# Side-chain changes in a minibinder against a bacterial nucleotidyltransferase domain-containing protein

The target was a bacterial nucleotidyltransferase domain-containing protein, possibly a single domain of it.

Target sequence: MKNDLVKMILYGSCARGEFKEHSDVDIALLTKGSRTDSWKYNDKIDEVATKLAMKYFAIVNFVLLPYDEFEEKKSWYGYFKNIDKEGIKLYG

Starting binder sequence: SRLNLLRREVMSMSDAEARRKGYEAARRLREALRREDPREGKRIAKELRIYVERLKNDKNILFLIVGLMERFIEKGEYGYAERFLEAFIDVLLN

The predicted pose of the binder on its target:
């Protein structure tokens, strides 16, 4: 199966080093291709997120972002700009 | 280096062999996290990435988990790292 995932970015409080009182881990998954291609990974992501939350007490929030749109807007769109500025690349 | 030698070794491994070796490394990582040893923890996390690269399935989620562990180890959050390590093992043995 082809992998169209381009980059994974940790952002939010964990990227800022604020781990102790914040259980949520915010992850941006930057993908190429159509939105229908992106949906083929949702079931596995949901399975692992559920296991992390219920079994391991670690809440991970995933957002799927179009890579080309992110690269285009990150210089001016506040949400993408914050992810780009504070984010830590985990993959890609 | 040791990681370059490992990369060469992994090229000849089956998926099952890479999963077994990954599990063995994950057990060593658990011990390093419990000793709060960031140098060894980061070294083993890099080793895990090499095994994950060989796998036929689950690469994306396993790379994500390793990246989170590396970050938590770097910041001294060994409890958080261990939570993600257990998820790594569950996915790896599935």
């Amino acid at each position: 199966m082809k992998n169209d995932l381009v980059k994974m970015i940790l952002y939010g409080s964990c990227a800022r080093g604020e781990f102790k009182e914040h259980s949520d881990v915010d992850i941006a998954l930057l993908t190429k291709g159509s939105r229908t291609d992106s949906w083929k990974y949702n079931d596995k992501i949901d399975e692992v997120a559920t296991k992390l939350a219920m079994k391991y007490f670690a809440i991970v929030n995933f957002v799927l972002l179009p890579y080309d749109e992110f690269e285009e807007k990150k210089s001016w769109y506040g949400y993408f700009k914050n992810i780009d500025k504070e984010g830590i690349k985990l993959y890609g | 280096s040791r990681l370059n030698l490992l990369r060469r070794e992994v090229m000849s491994m089956s998926d099952a062999e890479a999963r077994r070796k990954g599990y063995e490394a994950a057990r060593r990582l658990r011990e390093a996290l419990r000793r709060e040893d960031p140098r060894e923890g980061k070294r083993i996390a890099k080793e895990l990435r090499i095994y994950v690269e060989r796998l036929k399935n689950d690469k994306n989620i396993l790379f994500l988990i390793v990246g989170l562990m590396e970050r938590f180890i770097e910041k001294g959050e060994y409890g958080y790292a261990e939570r993600f390590l257990e998820a790594f093992i569950d996915v790896l043995l599935n």

All structures and outcomes described here were predicted by computation, and none was measured in an experiment.

## 1. Leucine 64 to lysine, tyrosine 80 to phenylalanine

Changing the binder's leucine 64 to lysine and tyrosine 80 to phenylalanine gave a poorer predicted binder than the start. Leu64, in helix 4, had nestled against target Met8, Ile27 and Phe62, while Tyr80, in helix 5, only grazed the target. The mutant could not be placed reliably. A charge in that nonpolar patch was a plausible cause, although the changes were not separated.

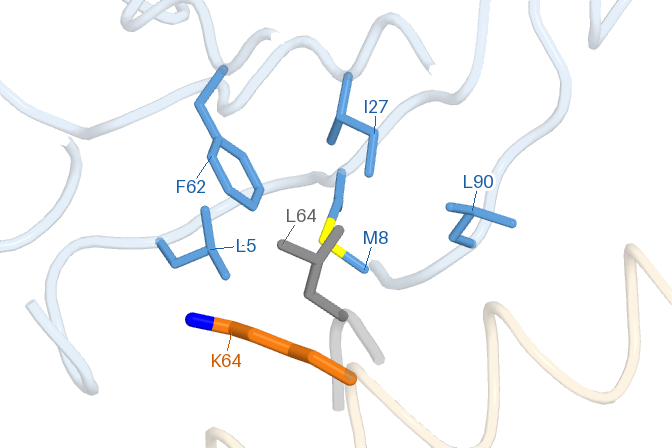
Leucine 64 to lysine, with the old side chain gray, the new one orange and target residues, including Met8, Ile27 and Phe62, blue. Here and below, any dashes link polar atoms that lie close in one sampled model; the text follows the consensus of the predictions, so the two can differ.

## 2. Alanine 87 to arginine

Predicted affinity fell on changing alanine 87 to arginine. Ala87, in helix 5, had rested against Leu52 and Tyr56 of a target helix. The mutant's position was uncertain, but a charged group may have suited that hydrophobic surface poorly.

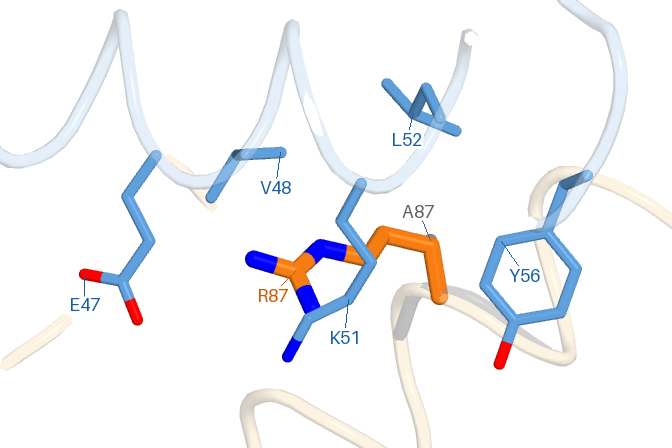
Alanine 87 to arginine, laid onto the earlier pose beside target Leu52 and Tyr56.

## 3. Phenylalanine 63 to arginine

Changing phenylalanine 63 to arginine was predicted to stabilize the complex greatly, and this mutant became the running best. Phe63, in helix 4, had leaned on target Tyr91. Arginine kept that contact and added a hydrogen bond to the same residue, so its combination of a long stem and a polar tip probably explained the gain.

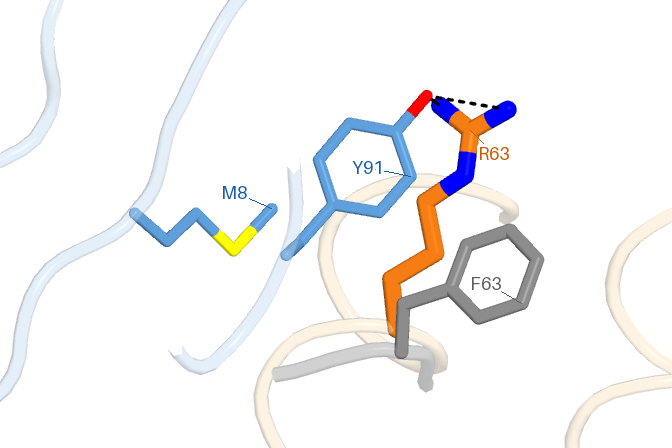
Phenylalanine 63 to arginine beside target Met8 and Tyr91.

## 4. Leucine 64 to threonine

Changing leucine 64 to threonine was expected to reduce affinity sharply. Leucine had fitted against target Met8, Ile27 and Phe62, whereas the mutant had no dependable binding mode. Threonine's hydroxyl may have been unwelcome there, and its branched side chain also suits helices poorly.

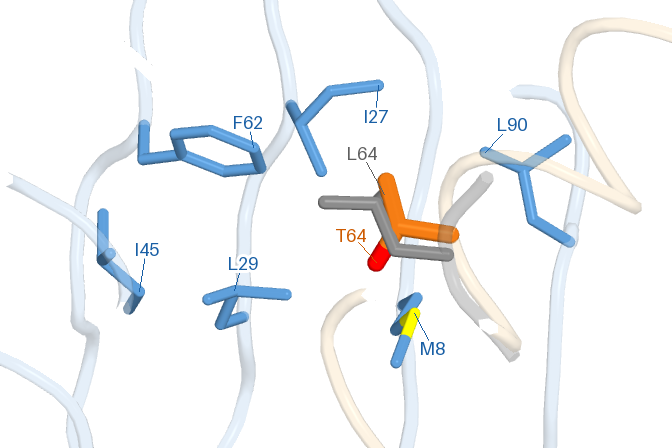
Leucine 64 to threonine near target Met8, Ile27 and Phe62.

## 5. Arginine 49 to leucine, aspartate 58 to glutamate

Together, arginine 49 to leucine and aspartate 58 to glutamate were predicted to destabilize the complex. Arg49, in helix 3, had hydrogen-bonded to the backbone of target Leu90, while leucine made no lasting contact. In a binder loop, Glu58 preserved aspartate's salt bridge to target Lys44. Binder Arg63 also lost its hydrogen bond to target Tyr91. The missing bonds may have mattered, but neither change was isolated.

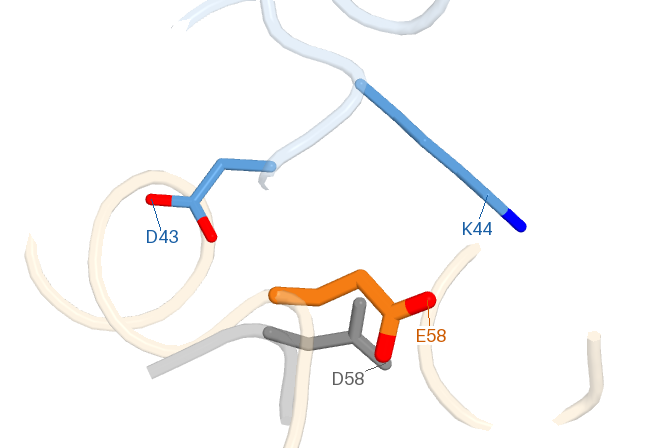
Aspartate 58 to glutamate beside target Asp43 and Lys44.

## 6. Leucine 64 to alanine

Changing leucine 64 to alanine left predicted affinity about the same, and leucine was retained. Alanine still touched target Met8 and Phe62, though no longer Ile27. Binder Ile61 now reached target Phe62, and binder Arg63 reached target Met8, perhaps compensating. Small size alone therefore seemed unlikely to explain the threonine result.

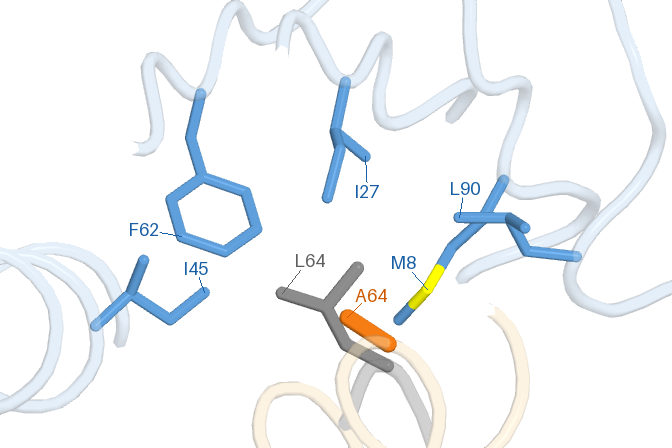
Leucine 64 to alanine near target Met8, Ile27 and Phe62.

## 7. Phenylalanine 72 to arginine, tyrosine 80 to serine

The mutant combining phenylalanine 72 to arginine and tyrosine 80 to serine was a much poorer predicted binder. Phe72, in helix 4, had lain against Phe19 in a target loop, and Tyr80 had skimmed target Glu21, Ser23, Val25 and Ala58. No trustworthy arrangement emerged for the mutant, and the loss of either aromatic ring could have contributed.

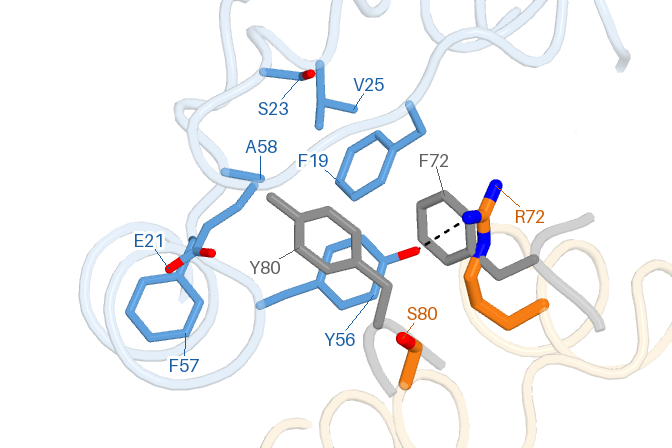
Tyrosine 80 to serine and phenylalanine 72 to arginine near target Phe19, Val25 and Ala58.

## 8. Tyrosine 80 to valine

Changing tyrosine 80 to valine lowered predicted affinity. Valine met target Phe19 in place of tyrosine's glancing contacts, but binder Arg83 lost its hydrogen bond to the backbone of target Phe57. The larger ring may have helped position this part of helix 5.

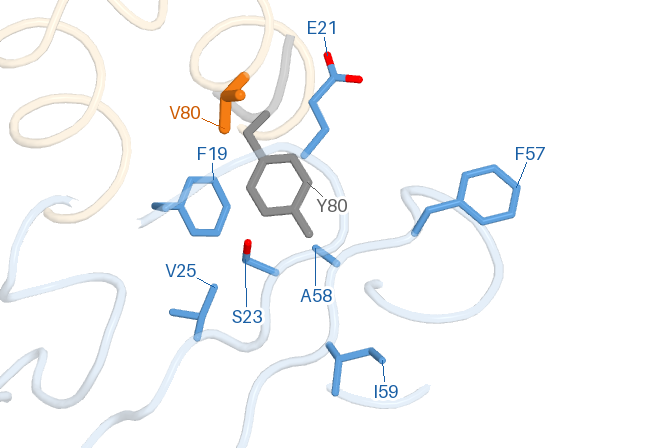
Tyrosine 80 to valine near target Phe19, Phe57 and Ala58.

## 9. Arginine 71 to valine, lysine 75 to methionine

Changing arginine 71 to valine and lysine 75 to methionine was expected to enhance affinity, and both helix 4 changes entered the running best. Val71 kept arginine's contacts with target Leu10 and Ile88 but gave up its hydrogen bond to the target's Ala15 backbone. Lys75 had lacked a steady partner, whereas methionine brushed target Cys14 and Ile88. Target Val25 now met binder Tyr80 instead of Leu68. Removing charge beside a largely nonpolar surface may have helped, with the credit belonging to the pair.

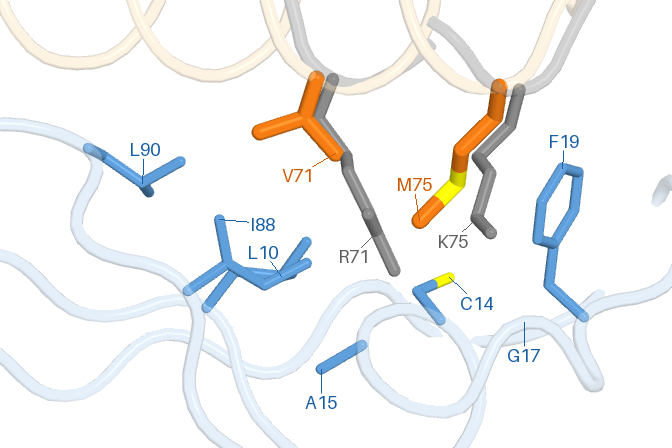
Arginine 71 to valine and lysine 75 to methionine near target Leu10, Cys14, Ala15 and Ile88.

## 10. Alanine 87 to tyrosine

Predicted affinity rose strongly on changing alanine 87 to tyrosine, which was carried forward. Tyrosine kept alanine's contacts with target Leu52 and Tyr56 and extended to Val48 and Lys51. This broader coverage of the target helix apparently outweighed contacts lost between binder Asp58, Asn60 and Arg83 and target Lys44, Met8 and Tyr56, respectively.

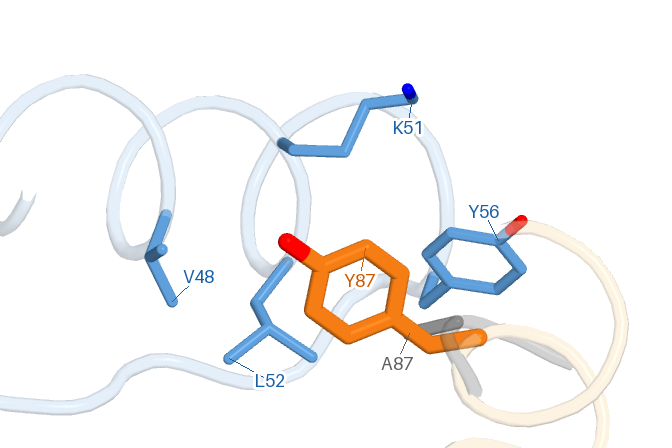
Alanine 87 to tyrosine beside target Val48, Lys51, Leu52 and Tyr56.

## 11. Leucine 68 to phenylalanine, tyrosine 87 to arginine

Pairing leucine 68 to phenylalanine with tyrosine 87 to arginine was predicted to destabilize the complex severely. The binder adopted a different pose. In helix 4, Leu68 had touched target Ile27 and Leu90, whereas Phe68 met Met8, Ile27, Val48, Leu52 and Phe62. Arg87 left the target helix to lie against target Lys89 and hydrogen-bond to its backbone. Either added bulk at 68 or the lost ring at 87 could have driven the rearrangement.

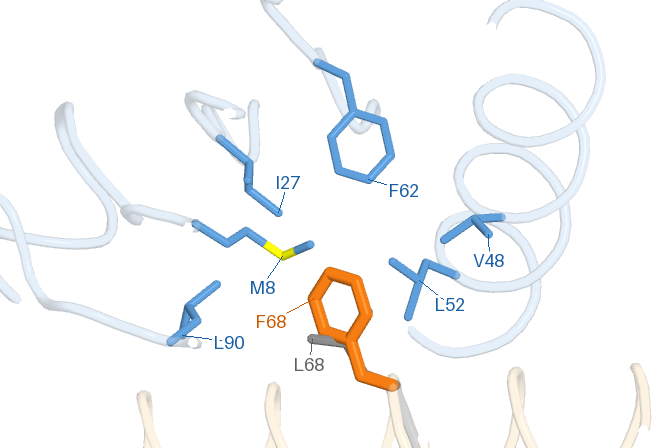
Leucine 68 to phenylalanine near target Met8, Ile27 and Phe62, with the old binder laid onto the new pose.

## 12. Glutamate 77 to lysine

Changing glutamate 77 to lysine made little difference to predicted affinity and was not kept. Both side chains at this loop position lay against target Phe19, and binder Asn60 regained contact with target Met8. The sign of the charge seemed unimportant here.

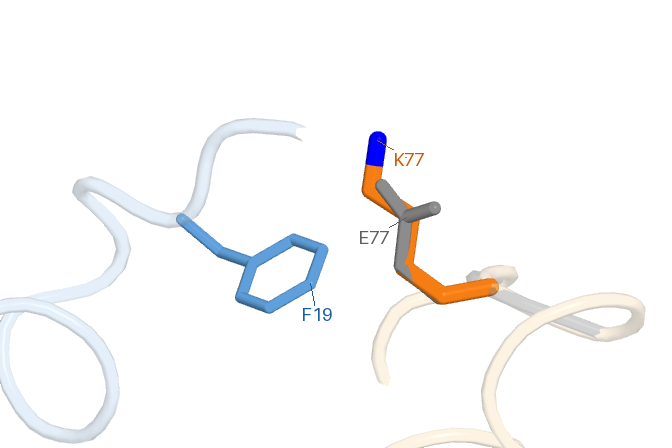
Glutamate 77 to lysine beside target Phe19.

## 13. Leucine 64 to glutamine, phenylalanine 72 to methionine

A far poorer predicted binder resulted from changing leucine 64 to glutamine and phenylalanine 72 to methionine. Leu64 had covered target Met8, Ile27 and Phe62, and Phe72 had met target Phe19. The mutant's placement was too uncertain to show which change mattered.

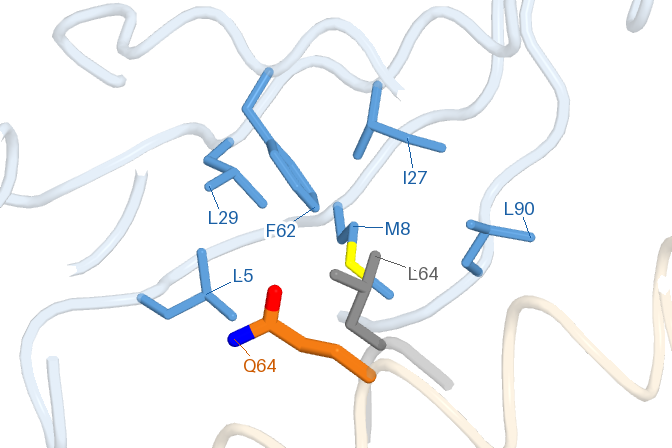
Leucine 64 to glutamine near target Met8, Ile27 and Phe62.

## 14. Leucine 64 to glutamine

On its own, leucine 64 to glutamine also made predicted affinity fall steeply. Leucine's hydrophobic contacts again gave way to an unreliable pose, so the previous loss did not require Met72. Since alanine had been tolerated while mutants carrying lysine, threonine or glutamine had not, polarity was the likeliest problem.

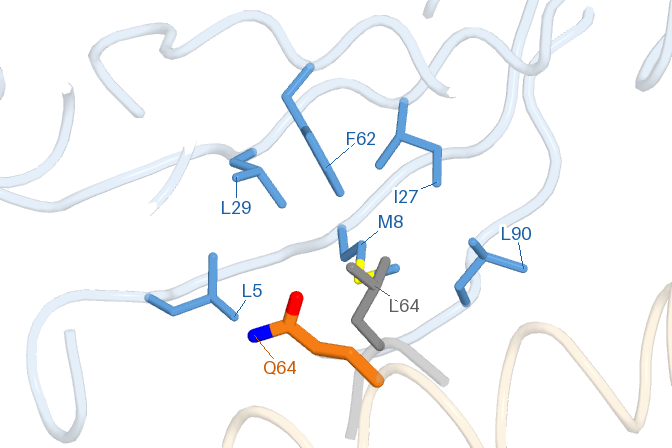
Leucine 64 to glutamine among target Leu5, Met8, Ile27 and Phe62.

## 15. Tyrosine 80 to phenylalanine

Changing tyrosine 80 to phenylalanine gave a comparable predicted binder, and the running best kept tyrosine. Phenylalanine preserved the contacts with target Phe19 and Ala58 and added Val25. The hydroxyl thus appeared dispensable, which pointed toward Lys64 as the liability in the first mutant, although the backgrounds differed.

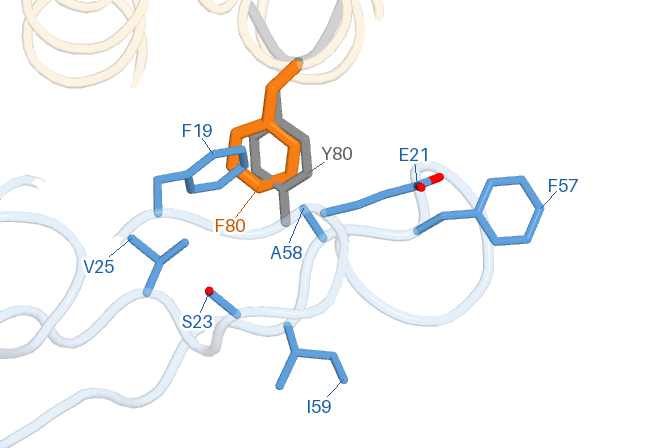
Tyrosine 80 to phenylalanine near target Phe19, Val25 and Ala58.

## 16. Arginine 49 to leucine, phenylalanine 84 to serine

Combining arginine 49 to leucine with phenylalanine 84 to serine was expected to reduce affinity greatly. Arg49 had bonded to the target's Leu90 backbone, and Phe84, in helix 5, had sat against target Leu52, Ala58 and Val60. The mutant could not be positioned with confidence. Losing the ring was probably costly, but Leu49 had also appeared in an earlier unfavorable pair.

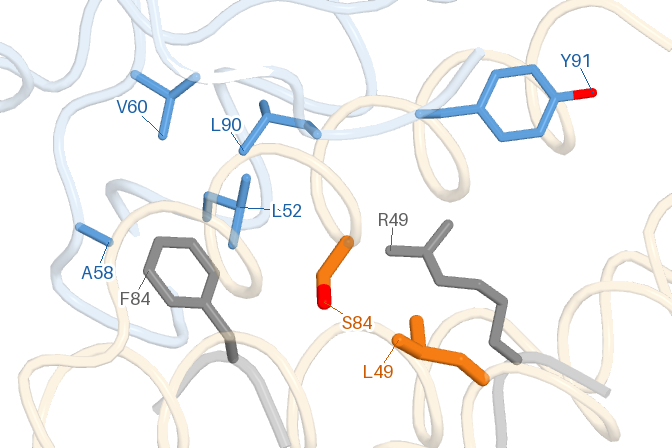
Phenylalanine 84 to serine and arginine 49 to leucine, laid onto the earlier pose near target Leu52, Val60 and Leu90.

## 17. Glutamate 86 to valine

Predicted affinity fell sharply on changing glutamate 86 to valine. Both side chains touched target Tyr56 from helix 5, so the local contact did not explain the result. Elsewhere, binder Phe84 lost target Val60, and binder Asp90 lost its salt bridge to target Lys51. Valine, a poor helix former, may have disturbed its neighbors.

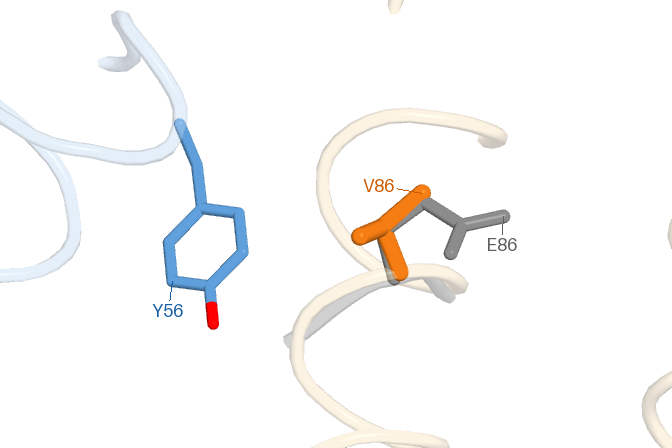
Glutamate 86 to valine beside target Tyr56.

## 18. Tyrosine 80 to threonine, phenylalanine 84 to leucine

Changing tyrosine 80 to threonine and phenylalanine 84 to leucine was predicted to destabilize the complex strongly. Thr80 lost hold of target Phe19 and Ala58, while Leu84 kept only a faint contact with target Leu52. The binder shifted, and its Arg83, Glu86 and Asp90 lost interactions with target Phe57, Tyr56 and Lys51, respectively. One or both rings probably helped seat helix 5.

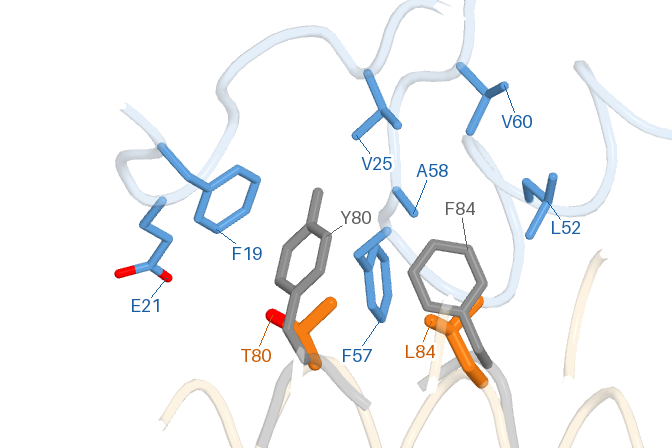
Tyrosine 80 to threonine and phenylalanine 84 to leucine near target Phe19, Leu52, Ala58 and Val60.

## 19. Isoleucine 61 to tyrosine, valine 71 to arginine

The mutant carrying isoleucine 61 to tyrosine and valine 71 to arginine was a much poorer predicted binder. In helix 4, Tyr61 kept target Val48 and added Lys44. Arg71 kept target Leu10, added Ile88 and hydrogen-bonded to the backbones of Cys14 and Ala15. Binder Phe72 and Asp90 also gained contacts, but Arg49 lost its bond to target Leu90, and Leu68 parted from target Ile27. Those losses may have outweighed the gains, though the contacts offered no clear explanation.

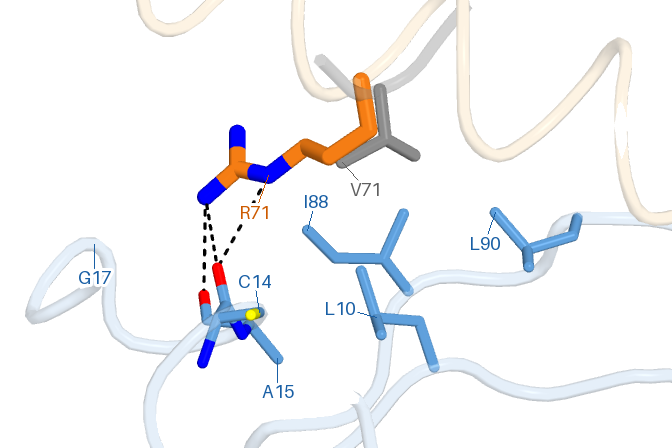
Valine 71 to arginine near target Leu10, Cys14, Ala15 and Ile88.

## The overall best design

Mutant 10 was the overall best, a far better predicted binder than the start, with a confidently modelled interface. It carried phenylalanine 63 to arginine, arginine 71 to valine, lysine 75 to methionine and alanine 87 to tyrosine.

Final binder sequence: SRLNLLRREVMSMSDAEARRKGYEAARRLREALRREDPREGKRIAKELRIYVERLKNDKNILRLIVGLMEVFIEMGEYGYAERFLEYFIDVLLN

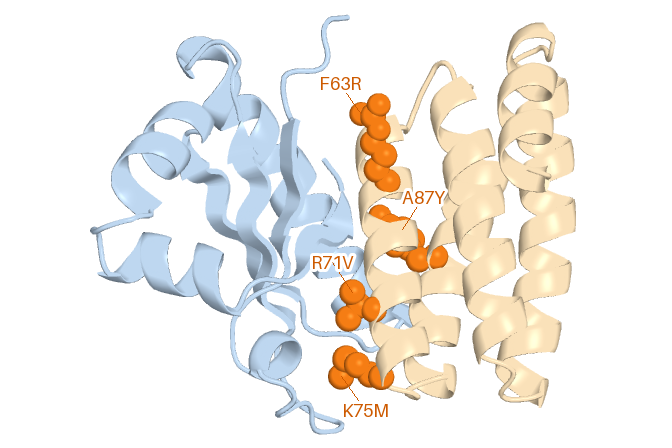
The whole final complex, with the target pale blue, the binder pale orange and side chains that differ from the start as orange spheres.

## What this target wants from a binder

The predictions favored an interface carried by binder helices 4 and 5. On helix 4, they preferred nonpolar leucine or alanine at 64, facing target Met8 and Phe62, and arginine at 63 to bond with target Tyr91. Valine 71 and methionine 75 were favored as a pair. On helix 5, they favored tyrosine at 87 across the target helix, an aromatic ring at 80 near target Phe19, and glutamate over valine at 86.

Binder Arg49, Ile61, Leu68, Phe72 and Phe84 also appeared worth keeping, although each was changed only alongside another residue. Binder Arg83 and Asp90 supplied polar contacts but were never varied. The predictions argued against polar or charged side chains at 64, arginine at 87, and smaller replacements for the ring at 80 and probably the one at 84.